The starting design was a nanobody set against a clostridial shikimate kinase, with all three CDRs and part of its framework touching the enzyme.

Target: MRILLVGVSCVGKSTIGKLLAEKLGYKFFDFDFEVEKRMGEHISSIKNRTLSEHGYREEVKHILRDILSEHKDDIVIAMPPSGLFHNYYAIIKKHPDVLTIALKDKAKNIVERLTFYDDESKPIYNVVNEDNKHLYYEDVKKDIEYFGRTYNKAKMQFNLNGMNANDSADALIQVIKQYIEKHDLMKSTNDD

Starting nanobody: QVQLQESGGGLVQPGGSLRLSCAASGTVLIFYLMGWYRQAPGKERELVASITSSGRTDYAESVEGRFTISRDNVKNTLYLQMNSLKPEDTAMYYCRDLDRYSWGQGTQVTVSS

In silico complex, binder last:
Amino acid sequence: MRILLVGVSCVGKSTIGKLLAEKLGYKFFDFDFEVEKRMGEHISSIKNRTLSEHGYREEVKHILRDILSEHKDDIVIAMPPSGLFHNYYAIIKKHPDVLTIALKDKAKNIVERLTFYDDESKPIYNVVNEDNKHLYYEDVKKDIEYFGRTYNKAKMQFNLNGMNANDSADALIQVIKQYIEKHDLMKSTNDD
Amino acid sequence: QVQLQESGGGLVQPGGSLRLSCAASGTVLIFYLMGWYRQAPGKERELVASITSSGRTDYAESVEGRFTISRDNVKNTLYLQMNSLKPEDTAMYYCRDLDRYSWGQGTQVTVSS
Repeated sequence: MRILLVGVSCVGKSTIGKLLAEKLGYKFFDFDFEVEKRMGEHISSIKNRTLSEHGYREEVKHILRDILSEHKDDIVIAMPPSGLFHNYYAIIKKHPDVLTIALKDKAKNIVERLTFYDDESKPIYNVVNEDNKHLYYEDVKKDIEYFGRTYNKAKMQFNLNGMNANDSADALIQVIKQYIEKHDLMKSTNDD
Repeated sequence: QVQLQESGGGLVQPGGSLRLSCAASGTVLIFYLMGWYRQAPGKERELVASITSSGRTDYAESVEGRFTISRDNVKNTLYLQMNSLKPEDTAMYYCRDLDRYSWGQGTQVTVSS
């Protein structure tokens, strides 16, 4: 099975995706990391030469094509929030076996899971407070609205409902197994 | 509306230090890829330093080891600590949101004896 995760920033795509891959015995790819690794430059440098997010996606979309060409089975890819925008979606459509999953949660749950650290990797508490929490909620809600317009294109919608990453990964495995049974995707090596 | 406002520029001697600040209003910085740019007279704007939402940093070769980008999520402020300043560092310095392609107004740094 080839799995592609989308969702807004900080919903938990990379954490959940890594756990999901571990539990399935699959290889995990973080798309932004693969962009930097394969292009030999930081995303900030790529964005420095592009005029827009659309231009950026045009510049890097070939990395998704390459991953899907190199890996025909047993992968999980964590995409950016724009992972189903046309630049990427046009590539994904050419691979009908790829299971696209949109990870969703309420803005409140996403903000409550935020963890902040100082320069010594010690957690900082009370960063989100009564004076500023509306800015956090507003930014997350804008991202849900903006990117969420494309998430109906995913083959599966998955609501975290405030679950932690490990419980989310366990629940996803069950939903993926049900999806495979319903859609007769019988080539998986993980039919435990 | 997202607004970025730089401060902390000024005149400094070679070998000196400055700390630039970029205050954000109408948004929170933790969610976005942020950067400092500079533009010297007659030159194109260049990326100096960047910091991801996860805190991973990157620097132009010309400033690595001398400049430090950081973010204070309590104050919602981006910083550029500039040490061992050289005349070549003289420029207008800009804060940028690289995810939303938004710019601040800039702050002048002049390194002169």

Numbering is sequential along each chain, not by an antibody scheme. CDR1 lay against the target's L114, F116 and the helix bearing Y136 and D139. CDR2, CDR3 and the framework met the target's stretch from E36 to E53. All structures and binding changes here reflect a model's prediction of each variant's interface, not measurement.

The first mutant was Y101→R, in CDR3, where the tyrosine had rested on the target's L51, S52 and E53 and hydrogen-bonded to the S52 backbone. By the model it was more likely to bind, and it became the working design. The arginine formed a salt bridge with E53 and hydrogen bonds to T50 and the backbone of K47, T50 and S52. A positive hydrogen-bond donor probably suits this mix of carboxylate and carbonyls.

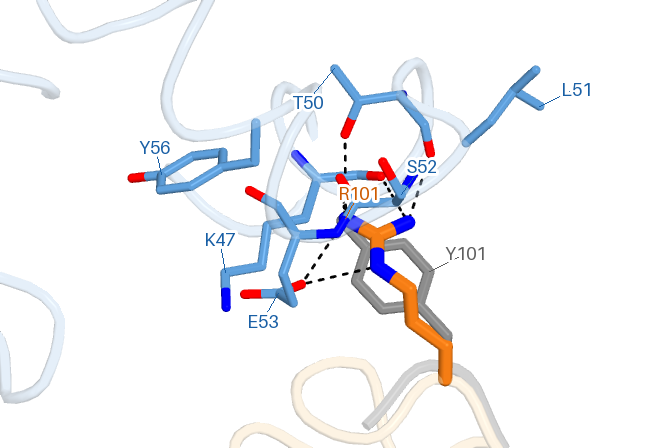
Y101→R beside target K47, T50, S52 and E53, with the old side chain gray, the new one orange and target residues blue. Only one of the repeated predictions is pictured each time, with dashes for its possible hydrogen bonds; the discussion ignores those that don't recur across predictions.

R56→Y replaced a CDR2 arginine that paired with the target's E36. The model rated it far less likely to bind and could not place it reliably. Tyrosine cannot form that salt bridge, which suggests the charge mattered.

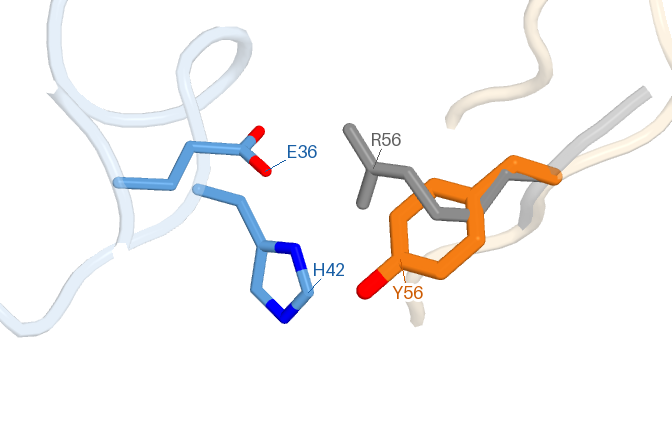
R56→Y, laid onto the earlier pose, near target E36 and H42.

I30→F + L33→A changed two CDR1 residues, which had touched the target's F116 and S44 respectively. The pair was more likely to bind, by the model, and joined R101 in the working design. F30 reached L114 as well as F116, while A33 made no consistent contact. Fuller hydrophobic packing is a plausible reason, but neither replacement was tested alone.

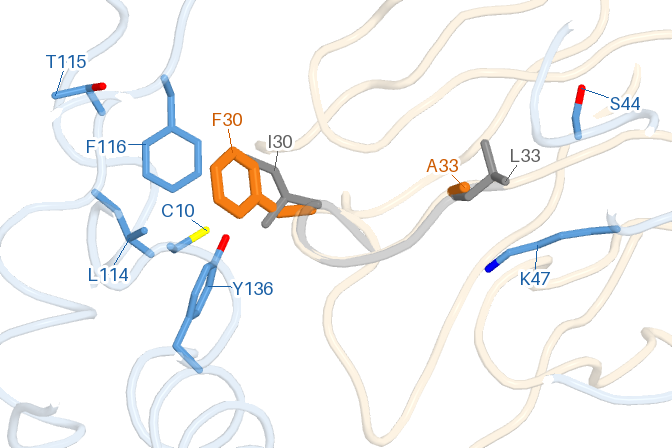
I30→F + L33→A with target S44, L114 and F116.

F30→P + S50→D altered that ring on the target's L114 and F116, along with a CDR2 serine hydrogen-bonded to the target's S44. Binding became far less likely in the model, and no dependable pose emerged. Proline may have distorted CDR1, though the added charge could also be responsible.

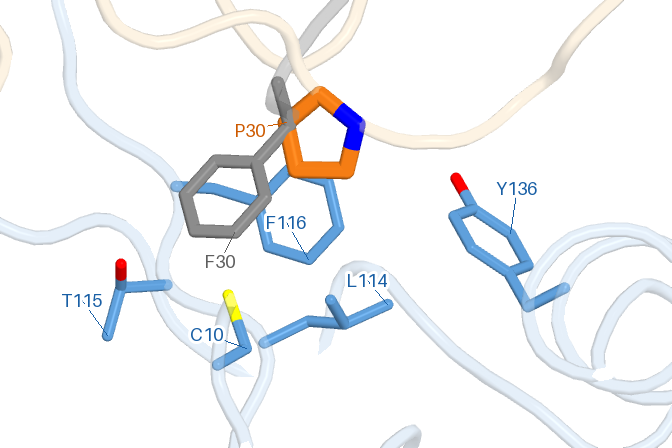
F30→P near target L114, F116 and Y136.

In CDR3, D99→Y exchanged the aspartate that formed a salt bridge with the target's K47. This mutant was predicted to be far less likely to bind. The tyrosine lay against target E53 and F147. Binder R100 gained a salt bridge to the target's D139, while binder Y32 lost a hydrogen bond to it. The new contacts apparently could not replace the pairing with K47.

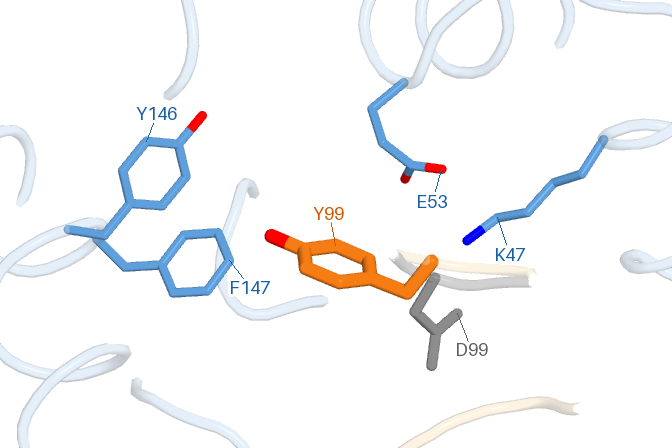
D99→Y among target K47, E53 and F147.

T27→S + S50→D changed hydrogen-bond partners of the target's D139 and S44, respectively. The model found the combination far less likely to bind. Both bonds survived, although binder Y32 lost its bond to D139 and binder L47 left S44. The contacts do not clearly explain so large a drop. S50→D had now appeared in two poor mutants, but never alone.

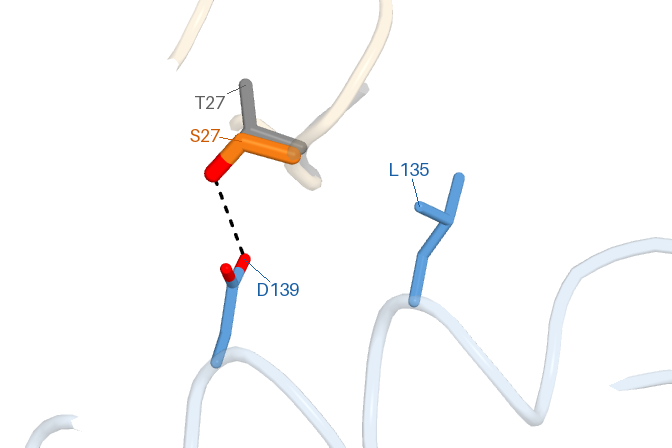
T27→S beside target L135 and D139.

F30→W enlarged the ring that sat on the target's L114 and F116. The result was less likely to bind, by the model. Tryptophan kept both contacts and added target C10, so no missing contact accounts for it. The larger ring may simply fit less well.

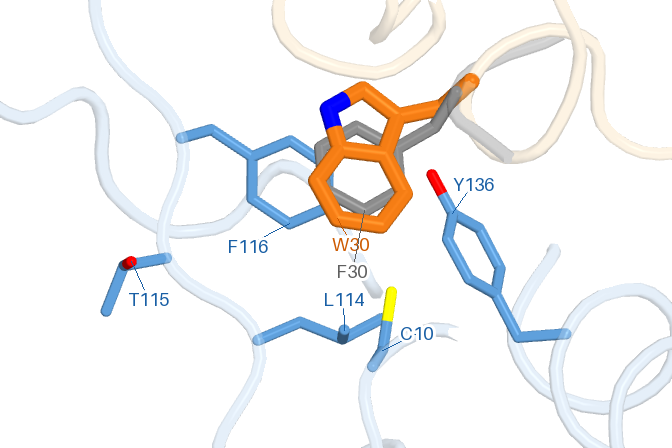
F30→W with target C10, L114 and F116.

D99→N swapped the partner of the target's K47 for its neutral amide. The model judged binding less likely. Asparagine only grazed K47 and E53. Since it nearly matches aspartate in shape, this points to the negative charge as the useful feature, consistent with the tyrosine result.

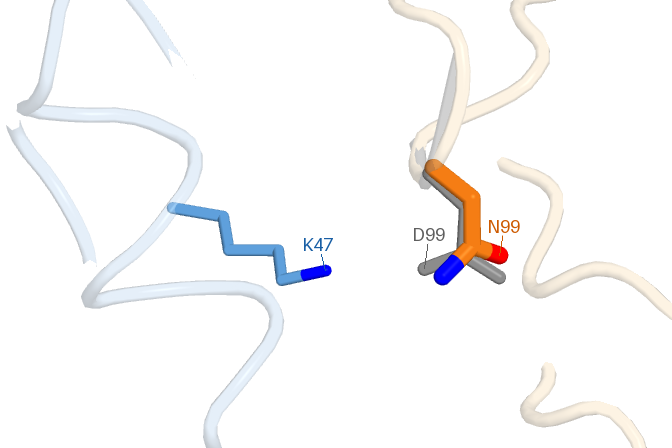
D99→N next to target K47.

R101→E reversed the charge of the residue that bonded to the target's E53 and the backbone around T50. By the model, this mutant was far less likely to bind. Glutamate made a hydrogen bond to the E53 backbone but lost the arginine's network, and both it and binder D99 now sat near the E53 carboxylate. Repulsion probably compounded the loss.

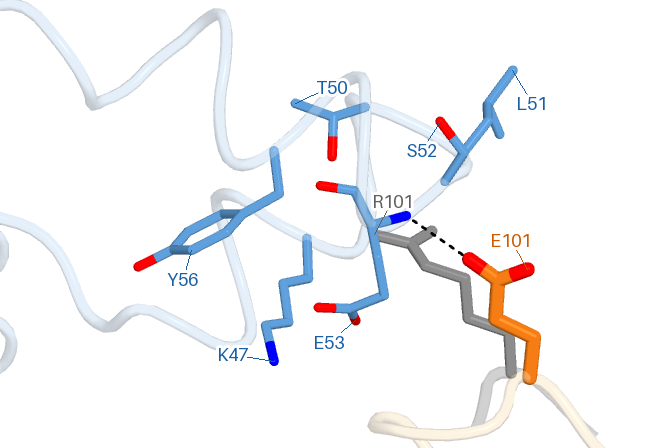
R101→E near target K47, T50, S52 and E53.

F31→M replaced a CDR1 ring nestled among the target's C10, L114, Y136, D139 and V140. It came out far less likely to bind in the model. Methionine reached only D139 and V140. Hydrophobicity alone seems insufficient here, where a broad ring can span the pocket.

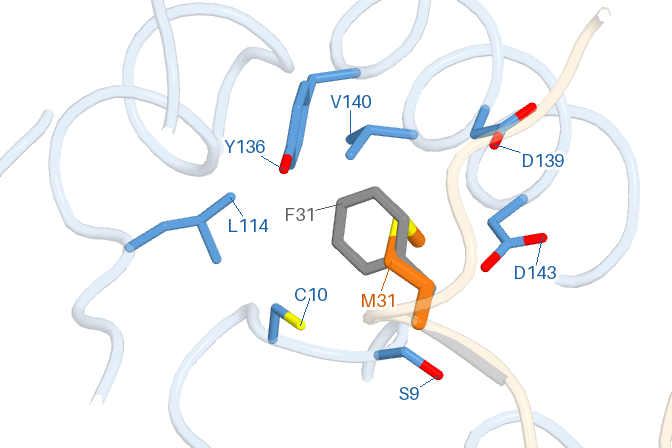
F31→M among target C10, L114, Y136, D139 and V140.

V28→Y + D58→T involved both ends of the interface. The valine had lain against the target's L135 and Y136, its backbone bonded to D139, and the aspartate had hydrogen-bonded to the target's H42. The model considered this mutant far less likely to bind and settled on no clear pose. Crowding by tyrosine or loss of the H42 bond could have contributed.

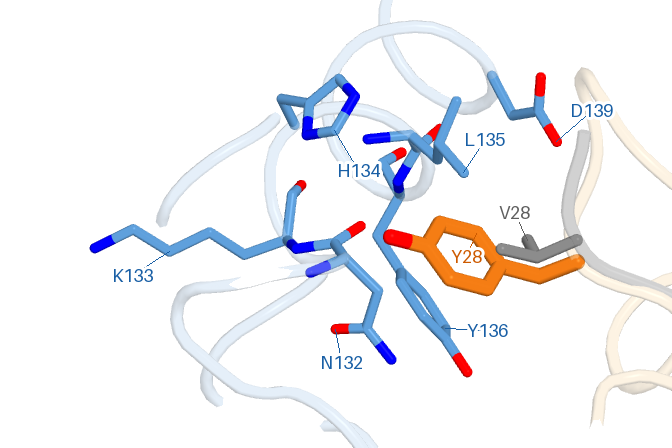
V28→Y, laid onto the earlier pose, near target L135, Y136 and D139.

F30→G + R101→Y removed the ring from the target's L114 and F116 and restored tyrosine in place of the arginine paired with target E53. The prediction was that it would be far less likely to bind. Glycine scarcely met F116. Tyrosine still bonded to T50 and the S52 backbone, but had no salt bridge. The first mutant had already favored arginine over tyrosine, and lost packing at position 30 may have added to the cost.

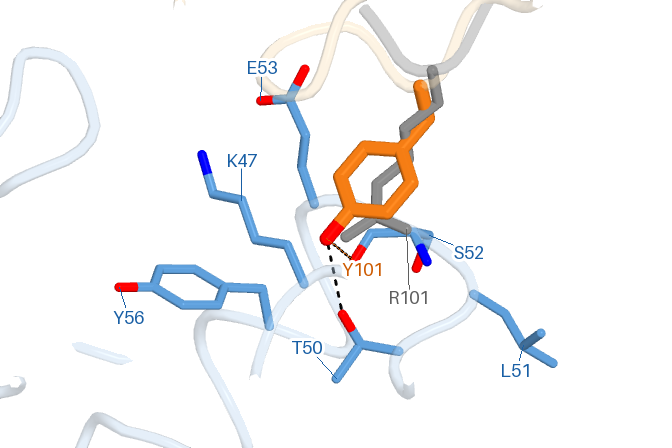
R101→Y beside target K47, T50, S52 and E53.

F31→Q + L98→Q put amides in place of the ring beside the target's L114 and Y136 and a CDR3 leucine that only brushed target S44, K47 and E53. Binding was far less likely, by the model, with no trustworthy pose. The methionine result makes position 31 the stronger suspect, though L98→Q was never tested separately.

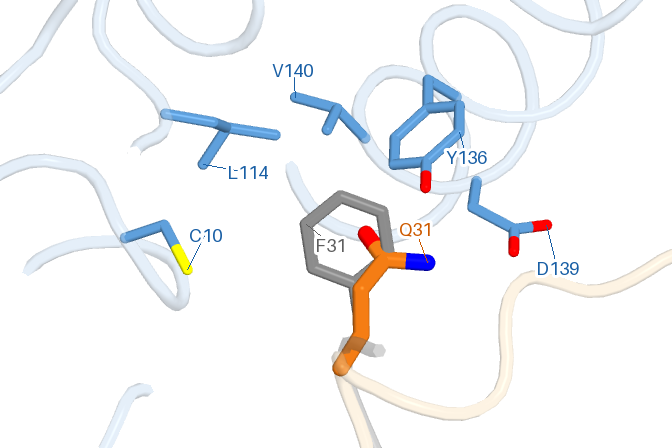
F31→Q, laid onto the earlier pose, with target C10, L114, Y136 and V140.

G26→R + F30→P changed a CDR1 glycine at the fringe of the target's L135 and D139, together with the ring on L114 and F116. The model made this one far less likely to bind and left its placement uncertain. Both proline mutants had behaved this way, but each carried another replacement, and losing glycine could itself strain the loop.

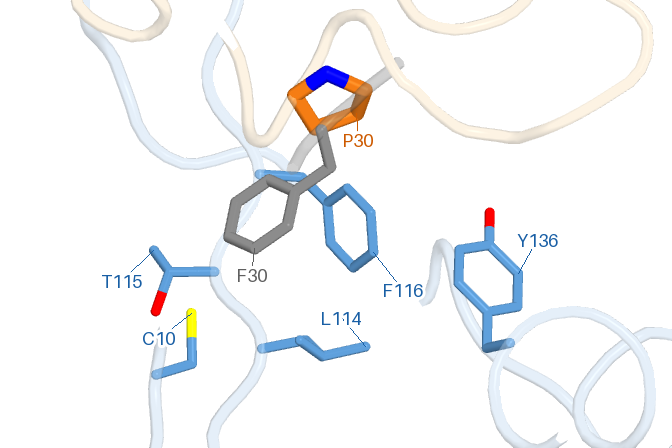
F30→P beside target C10, L114 and F116.

F30→L + D99→M put flexible hydrophobic side chains in place of the ring on the target's L114 and F116 and the aspartate paired with its K47. This was far less likely to bind, by the model, which offered no reliable pose. Losing the salt bridge fits the earlier results at position 99, while leucine's share remains unknown.

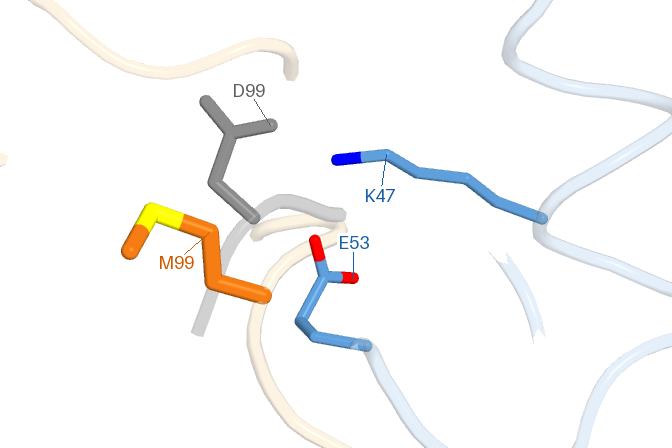
D99→M, laid onto the earlier pose, near target K47 and E53.

S50→G removed the hydroxyl that bonded to the target's S44. The model found it about as likely to bind as the working design, which was kept. Glycine made only marginal contact. Binder D58 lost its bond to the target's H42, while binder T52 and the R56 backbone gained contacts there. The serine's bond seems dispensable, perhaps because its neighbors compensate.

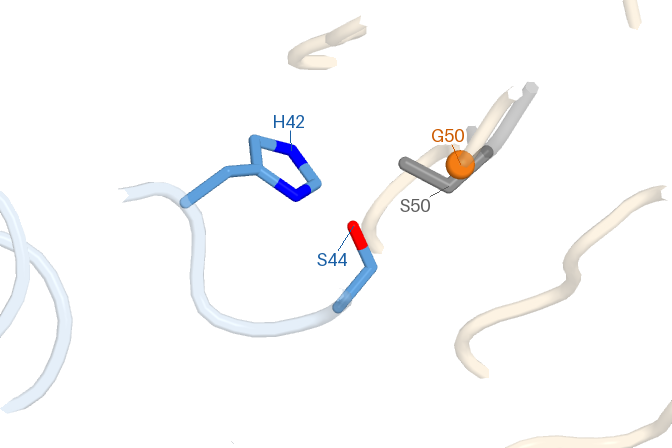
S50→G near target H42 and S44.

The best design overall carried I30→F + L33→A + Y101→R. By the model it was far more likely to bind than the start, and its interface was predicted with confidence.

Final nanobody: QVQLQESGGGLVQPGGSLRLSCAASGTVLFFYAMGWYRQAPGKERELVASITSSGRTDYAESVEGRFTISRDNVKNTLYLQMNSLKPEDTAMYYCRDLDRRSWGQGTQVTVSS

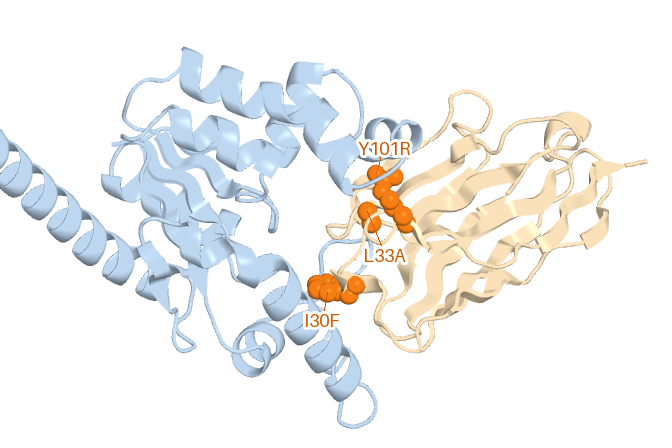
The final complex, with the target pale blue, the nanobody pale orange and side chains that differ from the start as orange spheres.

For this target, the predictions favor an aromatic CDR1 combined with matched charges in CDR2 and CDR3. They prefer phenylalanine at binder position 31, in the pocket lined by the target's C10, L114, Y136 and V140. Phenylalanine also appears to suit position 30, over L114 and F116, although it arrived together with A33. The binder's R56, D99 and R101 are best kept opposite the target's E36, K47 and E53, with R101 also bonding to the backbone around T50. Hydrogen bonds from CDR1 to the target's D139 and from framework Y37 to its N48 complete the modelled interface, though their importance was not isolated. Position 50 tolerates serine or glycine.

The predictions argue against methionine at 31, tryptophan at 30, tyrosine at 56, a neutral residue at 99 and an acid at 101. Proline at 30 and aspartate at 50 also deserve caution, though both were seen only in combinations.